# Reading an antibody interface on TolB

Our target is the translocation protein TolB from Oceanococcus atlanticus, possibly just one domain of it.

Here is its sequence: MKKKDATWSPDGEYIIFAAADGKDSENFSNYDIWMVSKEGRGLRQLTTNGSLDALPVVSHDQASIYFVSNRGFVEGIWKIPFPF

And here is our starting binder, an antibody Fv: VH: EVQLVESGGGLVKPGGSLKLSCTASGFTISDYSMSWVRQTPEKRLEWVAFIRNPGGPTYYPDTVKGRFTISRDNAENTLYLQMSSLKSEDTAIYYCARNETGIMKYWGLGTTLTVSS VL: DIQMTQSPSSLSASLGGRVTITCKASQDIYDLLAWYQHKPGKGPRLLIHYADELQPGIPSRFSGSGSGRDYSFSISNLEPEDVATYYCLQYQRGRSFGAGTKLELK

Predicted starting complex, target first:
């Protein structure tokens, strides 16, 4: 798994980052948004394969994660809820 | 020493309202996410509210959404649960808890709400 | 909307014995599982988080294991102070407790 664009949640308890699965690395830049606790536990994928998702930023109130994605033919800014 | 003290429980008729308080000491409440959890007479534990530091967002399960509101007064170091449209199913011991990494680590002793005709 | 199925609902065991309690989640929870001990008149006590990590000060006779949807909690060398109700909690999405297991000594 290749990882990039790591950022902290505002509460300092989670790390959000972009990562590509090694099995999917042969397909164009199959990075998705991932999340893990500060202790490295509960690693989970937040966005699905099939698009380049990168540069995650957590909103200051920790309600949302914004990221850059090419899922709309052109690069755009997308958001998902921060997991509760 | 971290302490949480709940108060404001009592007897309320169905359809009524009640506001619970939780006074924190040994830490600054605005630095932590906080939760309310209840224990029913059947001894089930149910999460009922969560608020992120310093002032939100808030989250609720569907069973109480729209009827319960979690809030805090950071100057008074106090957490609140405003409950309205109370039902007999809301009868429980209500606990205040301080979260760490999404789990309730420090708990109060609870305050009892009884909803009865 | 993650349901936790905890088994058994109650059990009785002898001092010095061993018990095991299980929780099954309705979907993967990625080891985001805690175990609590609850005694009447007190707030719940956090014993284990991340499925297998003991809190400081918790005796090593308590243990947790599991992954995915299937998790277990064990108490070995049972002592009288272990009489309590035990709950699992998932914290992957929302917060859901298991129904609890009341432990009694014979």
């Amino acid at each position: 798994m290749k990882k990039k664009d790591a950022t902290w949640s505002p509460d300092g308890e989670y790390i959000i980052f972009a990562a590509a699965d090694g099995k999917d690395s042969e397909n164009f830049s199959n990075y998705d948004i991932w999340m893990v606790s500060k202790e490295g536990r509960g690693l989970r994928q937040l966005t699905t394969n099939g698009s380049l998702d990168a540069l995650p930023v957590v909103s200051h109130d920790q309600a949302s994660i914004y990221f850059v994605s090419n899922r709309g033919f052109v690069e755009g800014i997308w958001k998902i809820p921060f997991p509760f | 020493e971290v302490q949480l003290v709940e108060s404001g429980g009592g007897l309320v008729k169905p359809g009524g309202s009640l506001k619970l308080s939780c006074t924190a000491s040994g830490f600054t409440i605005s630095d932590y996410s906080m939760s309310w959890v209840r224990q029913t007479p059947e001894k089930r534990l149910e999460w009922v509210a969560f608020i992120r530091n310093p002032g939100g967002p808030t989250y609720y399960p569907d069973t109480v959404k729209g009827r319960f509101t979690i809030s805090r007064d950071n100057a008074e170091n106090t957490l609140y649960l405003q409950m309205s449209s109370l039902k007999s199913e809301d009868t429980a011991i209500y606990y205040c808890a301080r979260n760490e990494t999404g789990i309730m680590k420090y708990w109060g002793l609870g305050t009892t709400l009884t909803v009865s005709s | 909307d993650i349901q936790m199925t905890q088994s058994p609902s109650s059990l009785s065991a002898s001092l010095g014995g061993r018990v095991t309690i299980t929780c099954k989640a309705s979907q993967d929870i990625y080891d985001l599982l805690a175990w609590y001990q609850h005694k009447p008149g007190k707030g719940p006590r956090l014993l284990i988080h991340y499925a297998d990590e003991l809190q400081p000060g918790i005796p090593s006779r308590f243990s947790g294991s599991g992954s995915g949807r299937d998790y277990s909690f064990s108490i070995s060398n049972l002592e009288p102070e272990d009489v309590a109700t035990y709950y699992c909690l998932q914290y992957q999405r929302g917060r859901s407790f298991g129904a609890g297991t009341k432990l009694e000594l014979k």

The site is mostly loops, covering P10 to Y14, S37 to R44, H60 to A63, and the tail from F82 to F84. Binder residues carry H: for the heavy chain or L: for the light, target residues have no prefix, and numbering runs sequentially along each chain. Every structure we discuss comes from a model, and every binding effect is predicted from those structures rather than measured.

At the start, H:W47, H:F50, H:Y59 and L:R95 gather around F84, while L:D31, L:D52 and L:E53 form salt bridges with R41. We compare each design with its parent, the best design so far.

## 1. H:P54V and L:Q55K

We begin with P to V at position H:54 and Q to K at position L:55. Together they are predicted to be advantageous, and both carry forward.

The proline in CDR-H2 has no steady contact, whereas valine packs against P10 and D11. Neither residue at L:55 engages the target. Valine's small nonpolar surface is therefore the likelier contributor, though we cannot separate the mutations. Elsewhere, H:G102 gains a backbone hydrogen bond to Y14, and L:D31 loses its salt bridge.

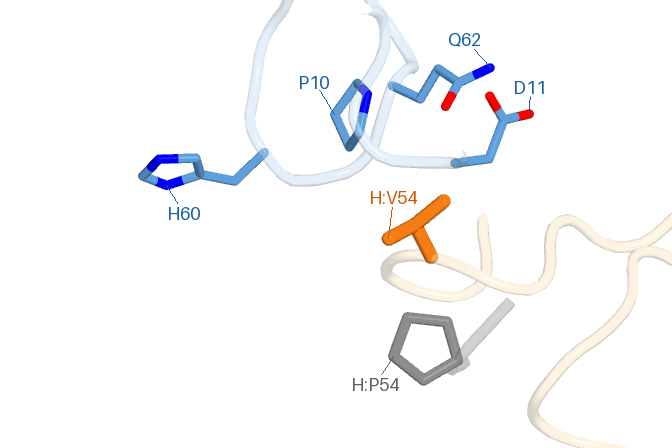
H:P54V beside P10, D11, H60 and Q62, with the old side chain gray, the new one orange and target residues blue. Throughout, dashed lines are the polar contacts of just the one model drawn; the text counts only contacts that most of the models share.

## 2. H:P57N

Next comes P to N at position H:57. The prediction is advantageous, and this becomes the parent.

Proline rests against D61. Asparagine hydrogen-bonds to that residue's backbone and packs on A63, while the L:D31 salt bridge returns and H:R52 loses its hydrogen bonds to the target backbone. The benefit could come from the new bond or simply from freeing CDR-H2 of a rigid proline.

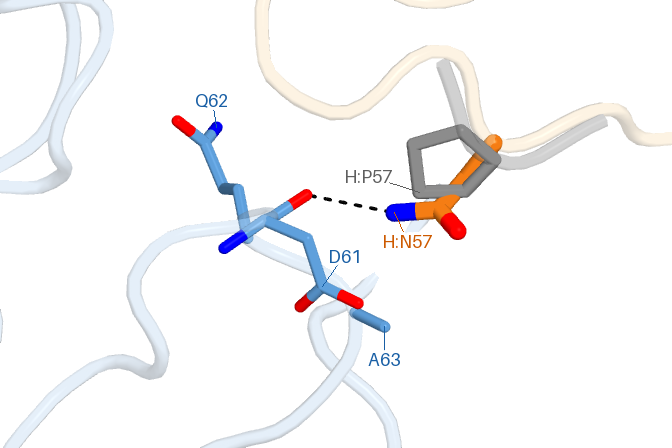
H:P57N with D61, Q62 and A63.

## 3. H:E100P

In CDR-H3, E to P at position H:100 is predicted to be severely damaging, so we keep the parent.

Glutamate only grazes E13, and proline makes no steady contact. But next door, H:T101 loses its backbone hydrogen bond to E13, and the light chain loses some contact with R41 and G42. Proline restricts the backbone, so I suspect it disturbs the loop's shape.

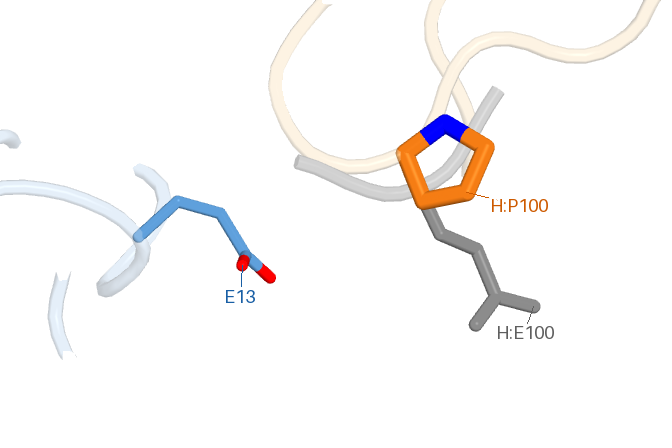
H:E100P with E13.

## 4. H:Y59Q and L:G94S

Now take Y to Q at position H:59, with G to S at position L:94. We get a strongly damaging prediction and leave both behind.

Tyrosine packs against F84, which glutamine hardly reaches. The backbone hydrogen bond from L:94 shifts from F84 to P83, and H:W47 loses F84 too. The aromatic pocket seems to loosen, whether through the missing ring, the added side chain in CDR-L3, or both.

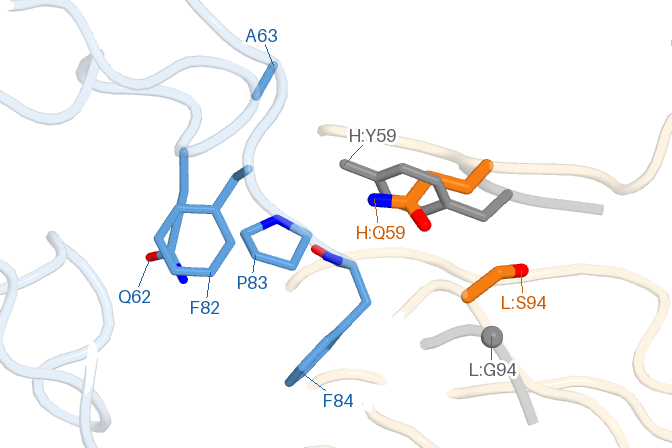
H:Y59Q and L:G94S with Q62, A63, F82, P83 and F84.

## 5. H:N53Y, L:Y50Q and L:Q92Y

This design combines N to Y at position H:53, Y to Q at position L:50, and Q to Y at position L:92. The combination is predicted to be severely damaging, and the parent stays.

The model cannot place this antibody reliably, so we have only the old contacts. H:N53 brushes D11, and L:Q92 lies against R44. L:Y50 hydrogen-bonds to S37 and E39, packs on E39 and R41, and bonds to R41 through its backbone. That makes the lost tyrosine my main suspect, without clearing the other mutations.

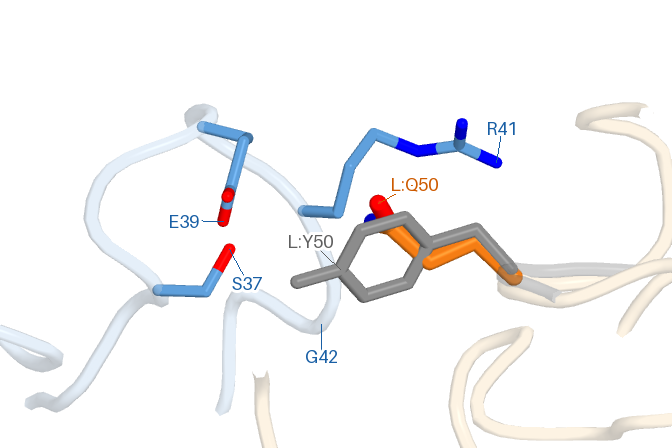
L:Y50Q, laid onto the parent's pose, with S37, E39, R41 and G42.

## 6. H:G102R and L:D52I

Here we have G to R at position H:102 and D to I at position L:52. The predicted effect is heavily damaging, and neither is kept.

Glycine lightly touches E13 and Y14. Arginine packs on Y14 but brings positive charge close to R44. Meanwhile, isoleucine cannot replace aspartate's salt bridge to R41, and the L:D31 bridge goes too. Both mutations plausibly make a poorer electrostatic match to the target's arginines.

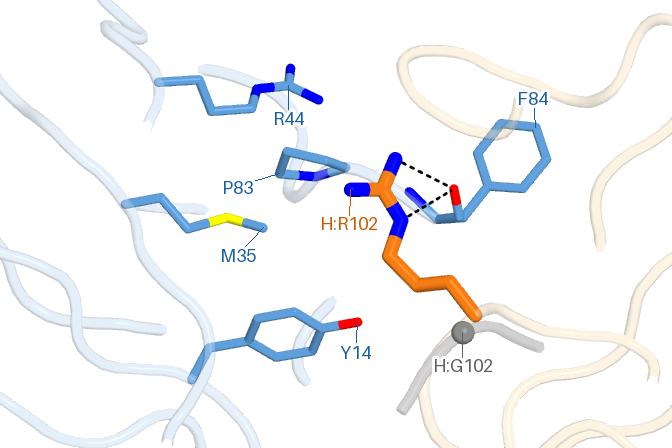
H:G102R with Y14, M35, R44, P83 and F84.

## 7. H:R52Y and L:R93Q

R to Y at position H:52, paired with R to Q at position L:93, is predicted to be damaging. The parent stands.

Tyrosine packs on Q62 as arginine does, and L:93 skims F84 either way. The differences lie nearby, where H:V54 trades D11 for H60 and H:N57 loses its hydrogen bond to D61. Perhaps the ring displaces CDR-H2, but the contacts give no firm explanation.

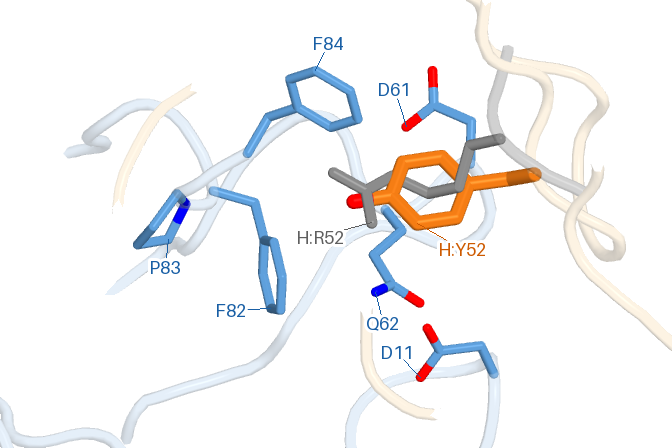
H:R52Y with D11, D61, Q62, F82, P83 and F84.

## 8. H:D31S, H:N53S and L:Y91S

Now we have D to S at position H:31, N to S at position H:53, and Y to S at position L:91. This set is predicted to be advantageous and gives us a new parent.

H:31 and L:91 make no steady contact before or after, and H:53 still only brushes D11. Around them, H:V54 adds packing on Q62, and L:Q92 switches from packing on R44 to hydrogen-bonding with it. Smaller side chains may let the loops settle differently, but we cannot credit any one serine.

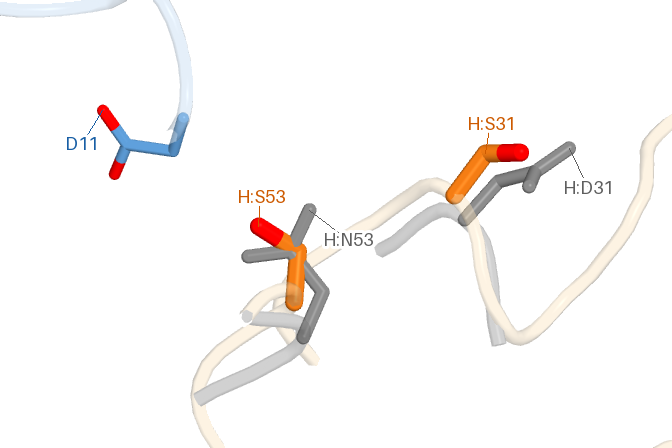
H:N53S and H:D31S with D11.

## 9. H:R52Y, H:G102A and L:Y50H

Consider R to Y at position H:52, G to A at position H:102, and Y to H at position L:50. The prediction is severely damaging, so none carries forward.

H:Y52 leaves Q62 to pack on F82 and bond to the P83 backbone. Alanine preserves glycine's backbone hydrogen bond to Y14. The conspicuous loss is in CDR-L2, where histidine retains only the packing on R41. Its shorter side chain probably cannot reach S37 and E39 as tyrosine does, though the other mutations may also cost something.

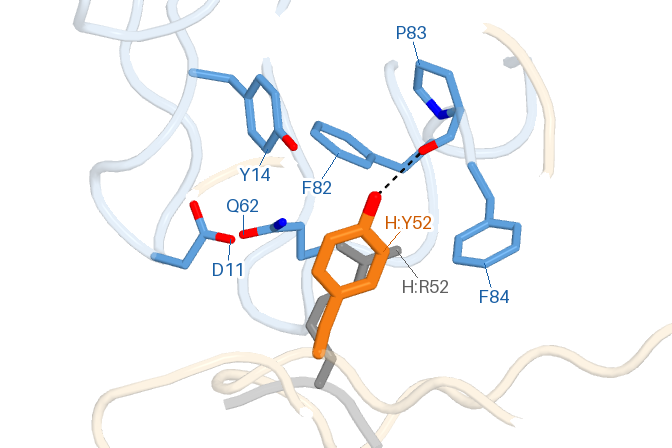
H:R52Y with D11, Y14, Q62, F82, P83 and F84.

## 10. H:V54I, H:T101L and L:Q92Y

We try V to I at position H:54, T to L at position H:101, and Q to Y at position L:92. These are predicted to be damaging, and we stay with the parent.

Isoleucine keeps P10 and D11 while exchanging Q62 for D61. Leucine keeps the backbone bond to E13 but leaves Y14 to pack against E13, K38 and E39. Tyrosine packs on R44 without glutamine's hydrogen bond. L:Y50 also loses its packing on E39, and L:E53 approaches that like charge. The added bulk may be unsettling this charged patch.

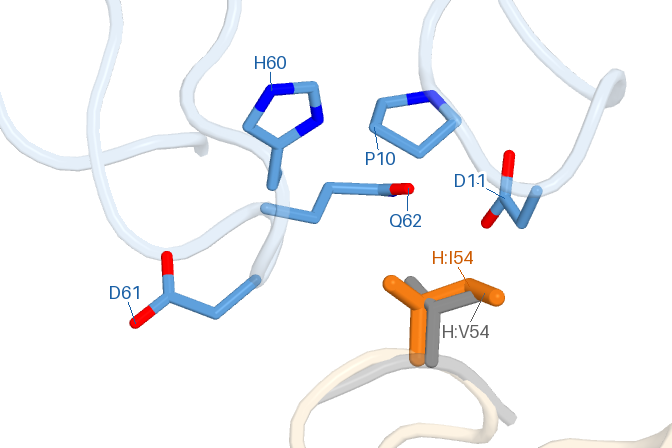
H:V54I with P10, D11, H60, D61 and Q62.

## 11. H:N57D

What about N to D at position H:57? On its own, it is predicted to be severely damaging, and asparagine stays.

The parent's asparagine hydrogen-bonds to the D61 backbone, while the mutant yields no trustworthy pose. Aspartate is almost the same shape, but it lacks the amide donor and would put negative charge beside the acidic D61. Repulsion is a reasonable inference.

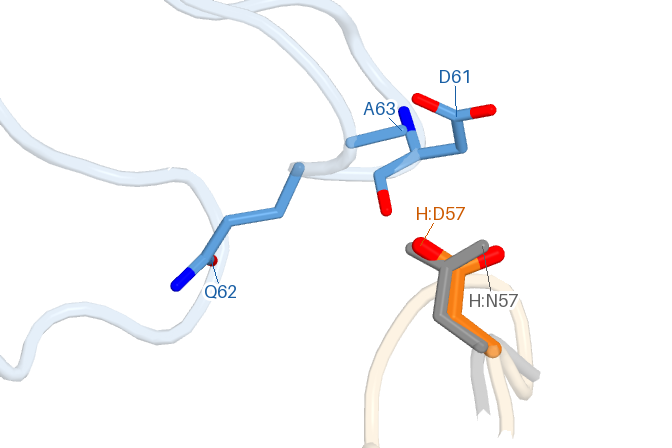
H:N57D, laid onto the parent's pose, with D61, Q62 and A63.

## 12. H:N57A and L:Q92N

With N to A at position H:57 and Q to N at position L:92, the design is predicted to be tolerated, about level with the parent, which we keep.

Alanine gives up the hydrogen bond and scarcely touches D61, while H:R52 regains bonds to the Q62 and P83 backbones. L:N92 bonds to R44 just as glutamine does. So the H:57 hydrogen bond looks dispensable here, which suggests that aspartate's problem is its charge.

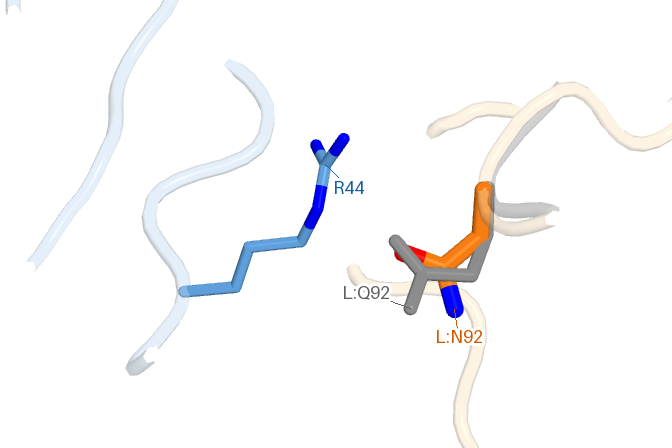
L:Q92N with R44.

## 13. H:Y59W, H:T101I and L:G94S

Next are Y to W at position H:59, T to I at position H:101, and G to S at position L:94. A strongly damaging prediction leaves the parent in place.

Tryptophan still packs on F84, but serine loses glycine's backbone bond to it. Isoleucine keeps threonine's contacts and spreads onto K38 and E39, while L:E53 again nears E39. Both designs with L:S94 lose the backbone bond to F84, which hints that glycine matters, although serine never appears alone.

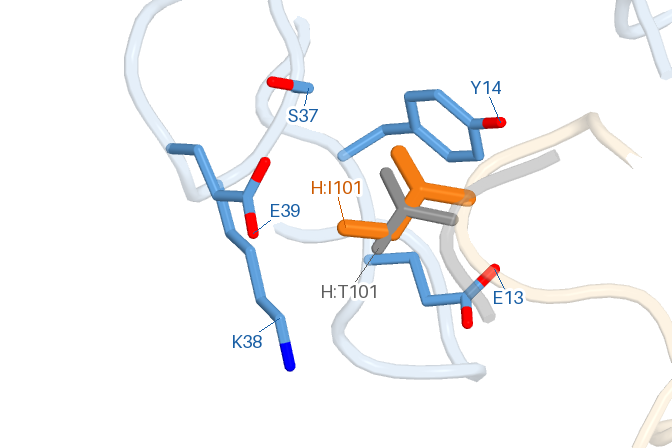
H:T101I with E13, Y14, S37, K38 and E39.

## 14. H:V54N and L:Y30D

V to N at position H:54 comes with Y to D at position L:30. The pair is predicted to be very damaging, and we drop it.

Valine's packing on P10, D11 and Q62 fades to glancing contact with asparagine. In CDR-L1, tyrosine covers G42 and R44, whereas aspartate packs only on R44 and forms no salt bridge. Both mutations exchange packing surface for a small polar group, which may explain the loss.

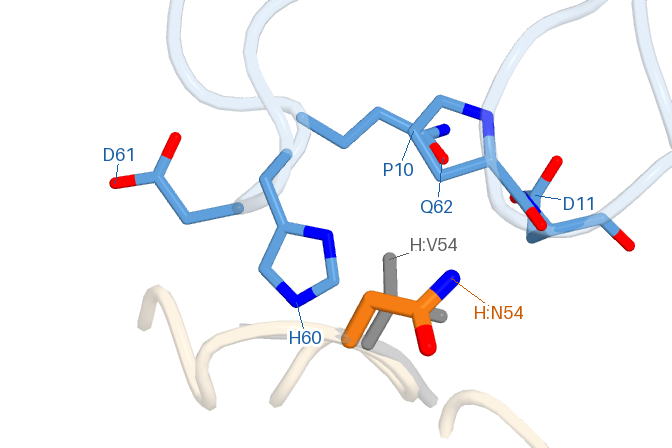
H:V54N with P10, D11, H60, D61 and Q62.

## 15. H:Q92N's light-chain counterpart

Take Q to N at position L:92 and R to E at position L:93, both in the light chain. They are predicted to be tolerated, with essentially no change, so the parent remains.

Asparagine again preserves the hydrogen bond to R44. At L:93, both arginine and glutamate merely skim F84. Reversing that charge does little, presumably because the side chain is peripheral. This also points toward H:R52Y as the likelier problem in design 7.

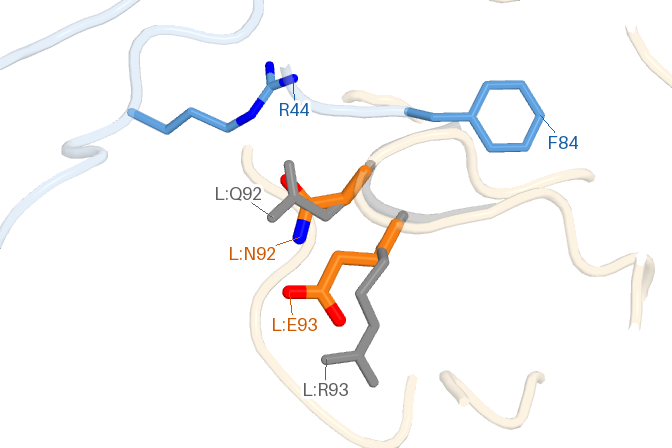
L:Q92N and L:R93E with R44 and F84.

## 16. H:G102R and L:R95I

We turn to G to R at position H:102, with R to I at position L:95. The predicted result is severely damaging, and neither mutation is kept.

H:R102 packs on F84, but it loses the backbone bond to Y14 and again sits near R44. Isoleucine at L:95 packs on F84 as arginine does. The recurring like-charge contact makes H:R102 the stronger suspect, though it is never tested alone.

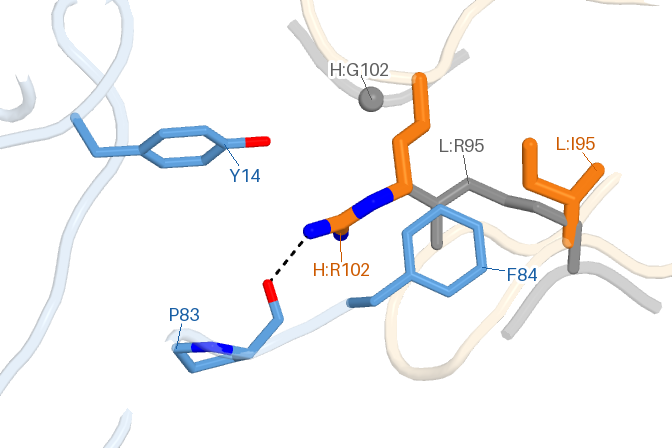
H:G102R and L:R95I with Y14, P83 and F84.

## What the predictions favor

Design 8 is the best overall, with a confidently modelled interface and a large predicted advantage over the start. It carries H:D31S, H:N53S, H:P54V, H:P57N, L:Q55K and L:Y91S.

Its sequence is: VH: EVQLVESGGGLVKPGGSLKLSCTASGFTISSYSMSWVRQTPEKRLEWVAFIRSVGGNTYYPDTVKGRFTISRDNAENTLYLQMSSLKSEDTAIYYCARNETGIMKYWGLGTTLTVSS VL: DIQMTQSPSSLSASLGGRVTITCKASQDIYDLLAWYQHKPGKGPRLLIHYADELKPGIPSRFSGSGSGRDYSFSISNLEPEDVATYYCLQSQRGRSFGAGTKLELK

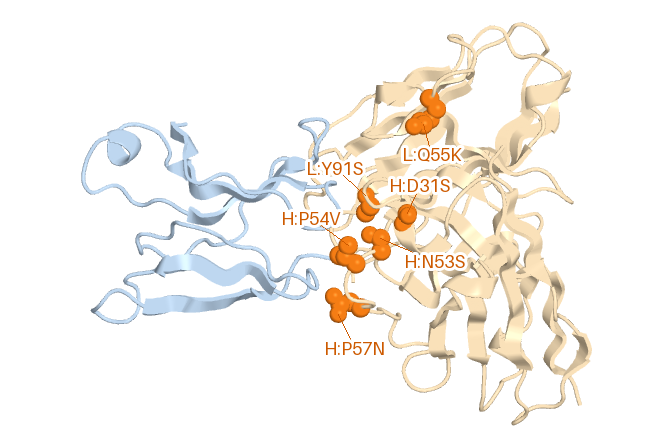
The whole final complex, with the target pale blue, the binder pale orange and side chains that differ from the start as orange spheres.

Most mutations come in groups, so these preferences are largely inferences. Around F84, the predictions favor the aromatic pocket of H:W47, H:F50 and H:Y59, completed by L:R95 and a backbone bond from glycine at L:94. Around R41, they favor tyrosine at L:50, reaching S37 and E39, with acidic partners at L:31, L:52 and L:53. G42 and R44 suit packing from L:Y30 and L:L32, plus an amide, Q or N, at L:92.

In CDR-H2, they favor arginine at H:52, a compact valine at H:54 against P10 and D11, and a small uncharged residue at H:57. In CDR-H3, they favor H:T101 and H:G102, whose backbones bond to E13 and Y14.

The clearest things to avoid are aspartate at H:57 and proline at H:100, each predicted to be severely damaging alone. With less certainty, the predictions also argue against positive charge near R44, bulky nonpolar residues at H:101, and giving up the tyrosines that carry this interface.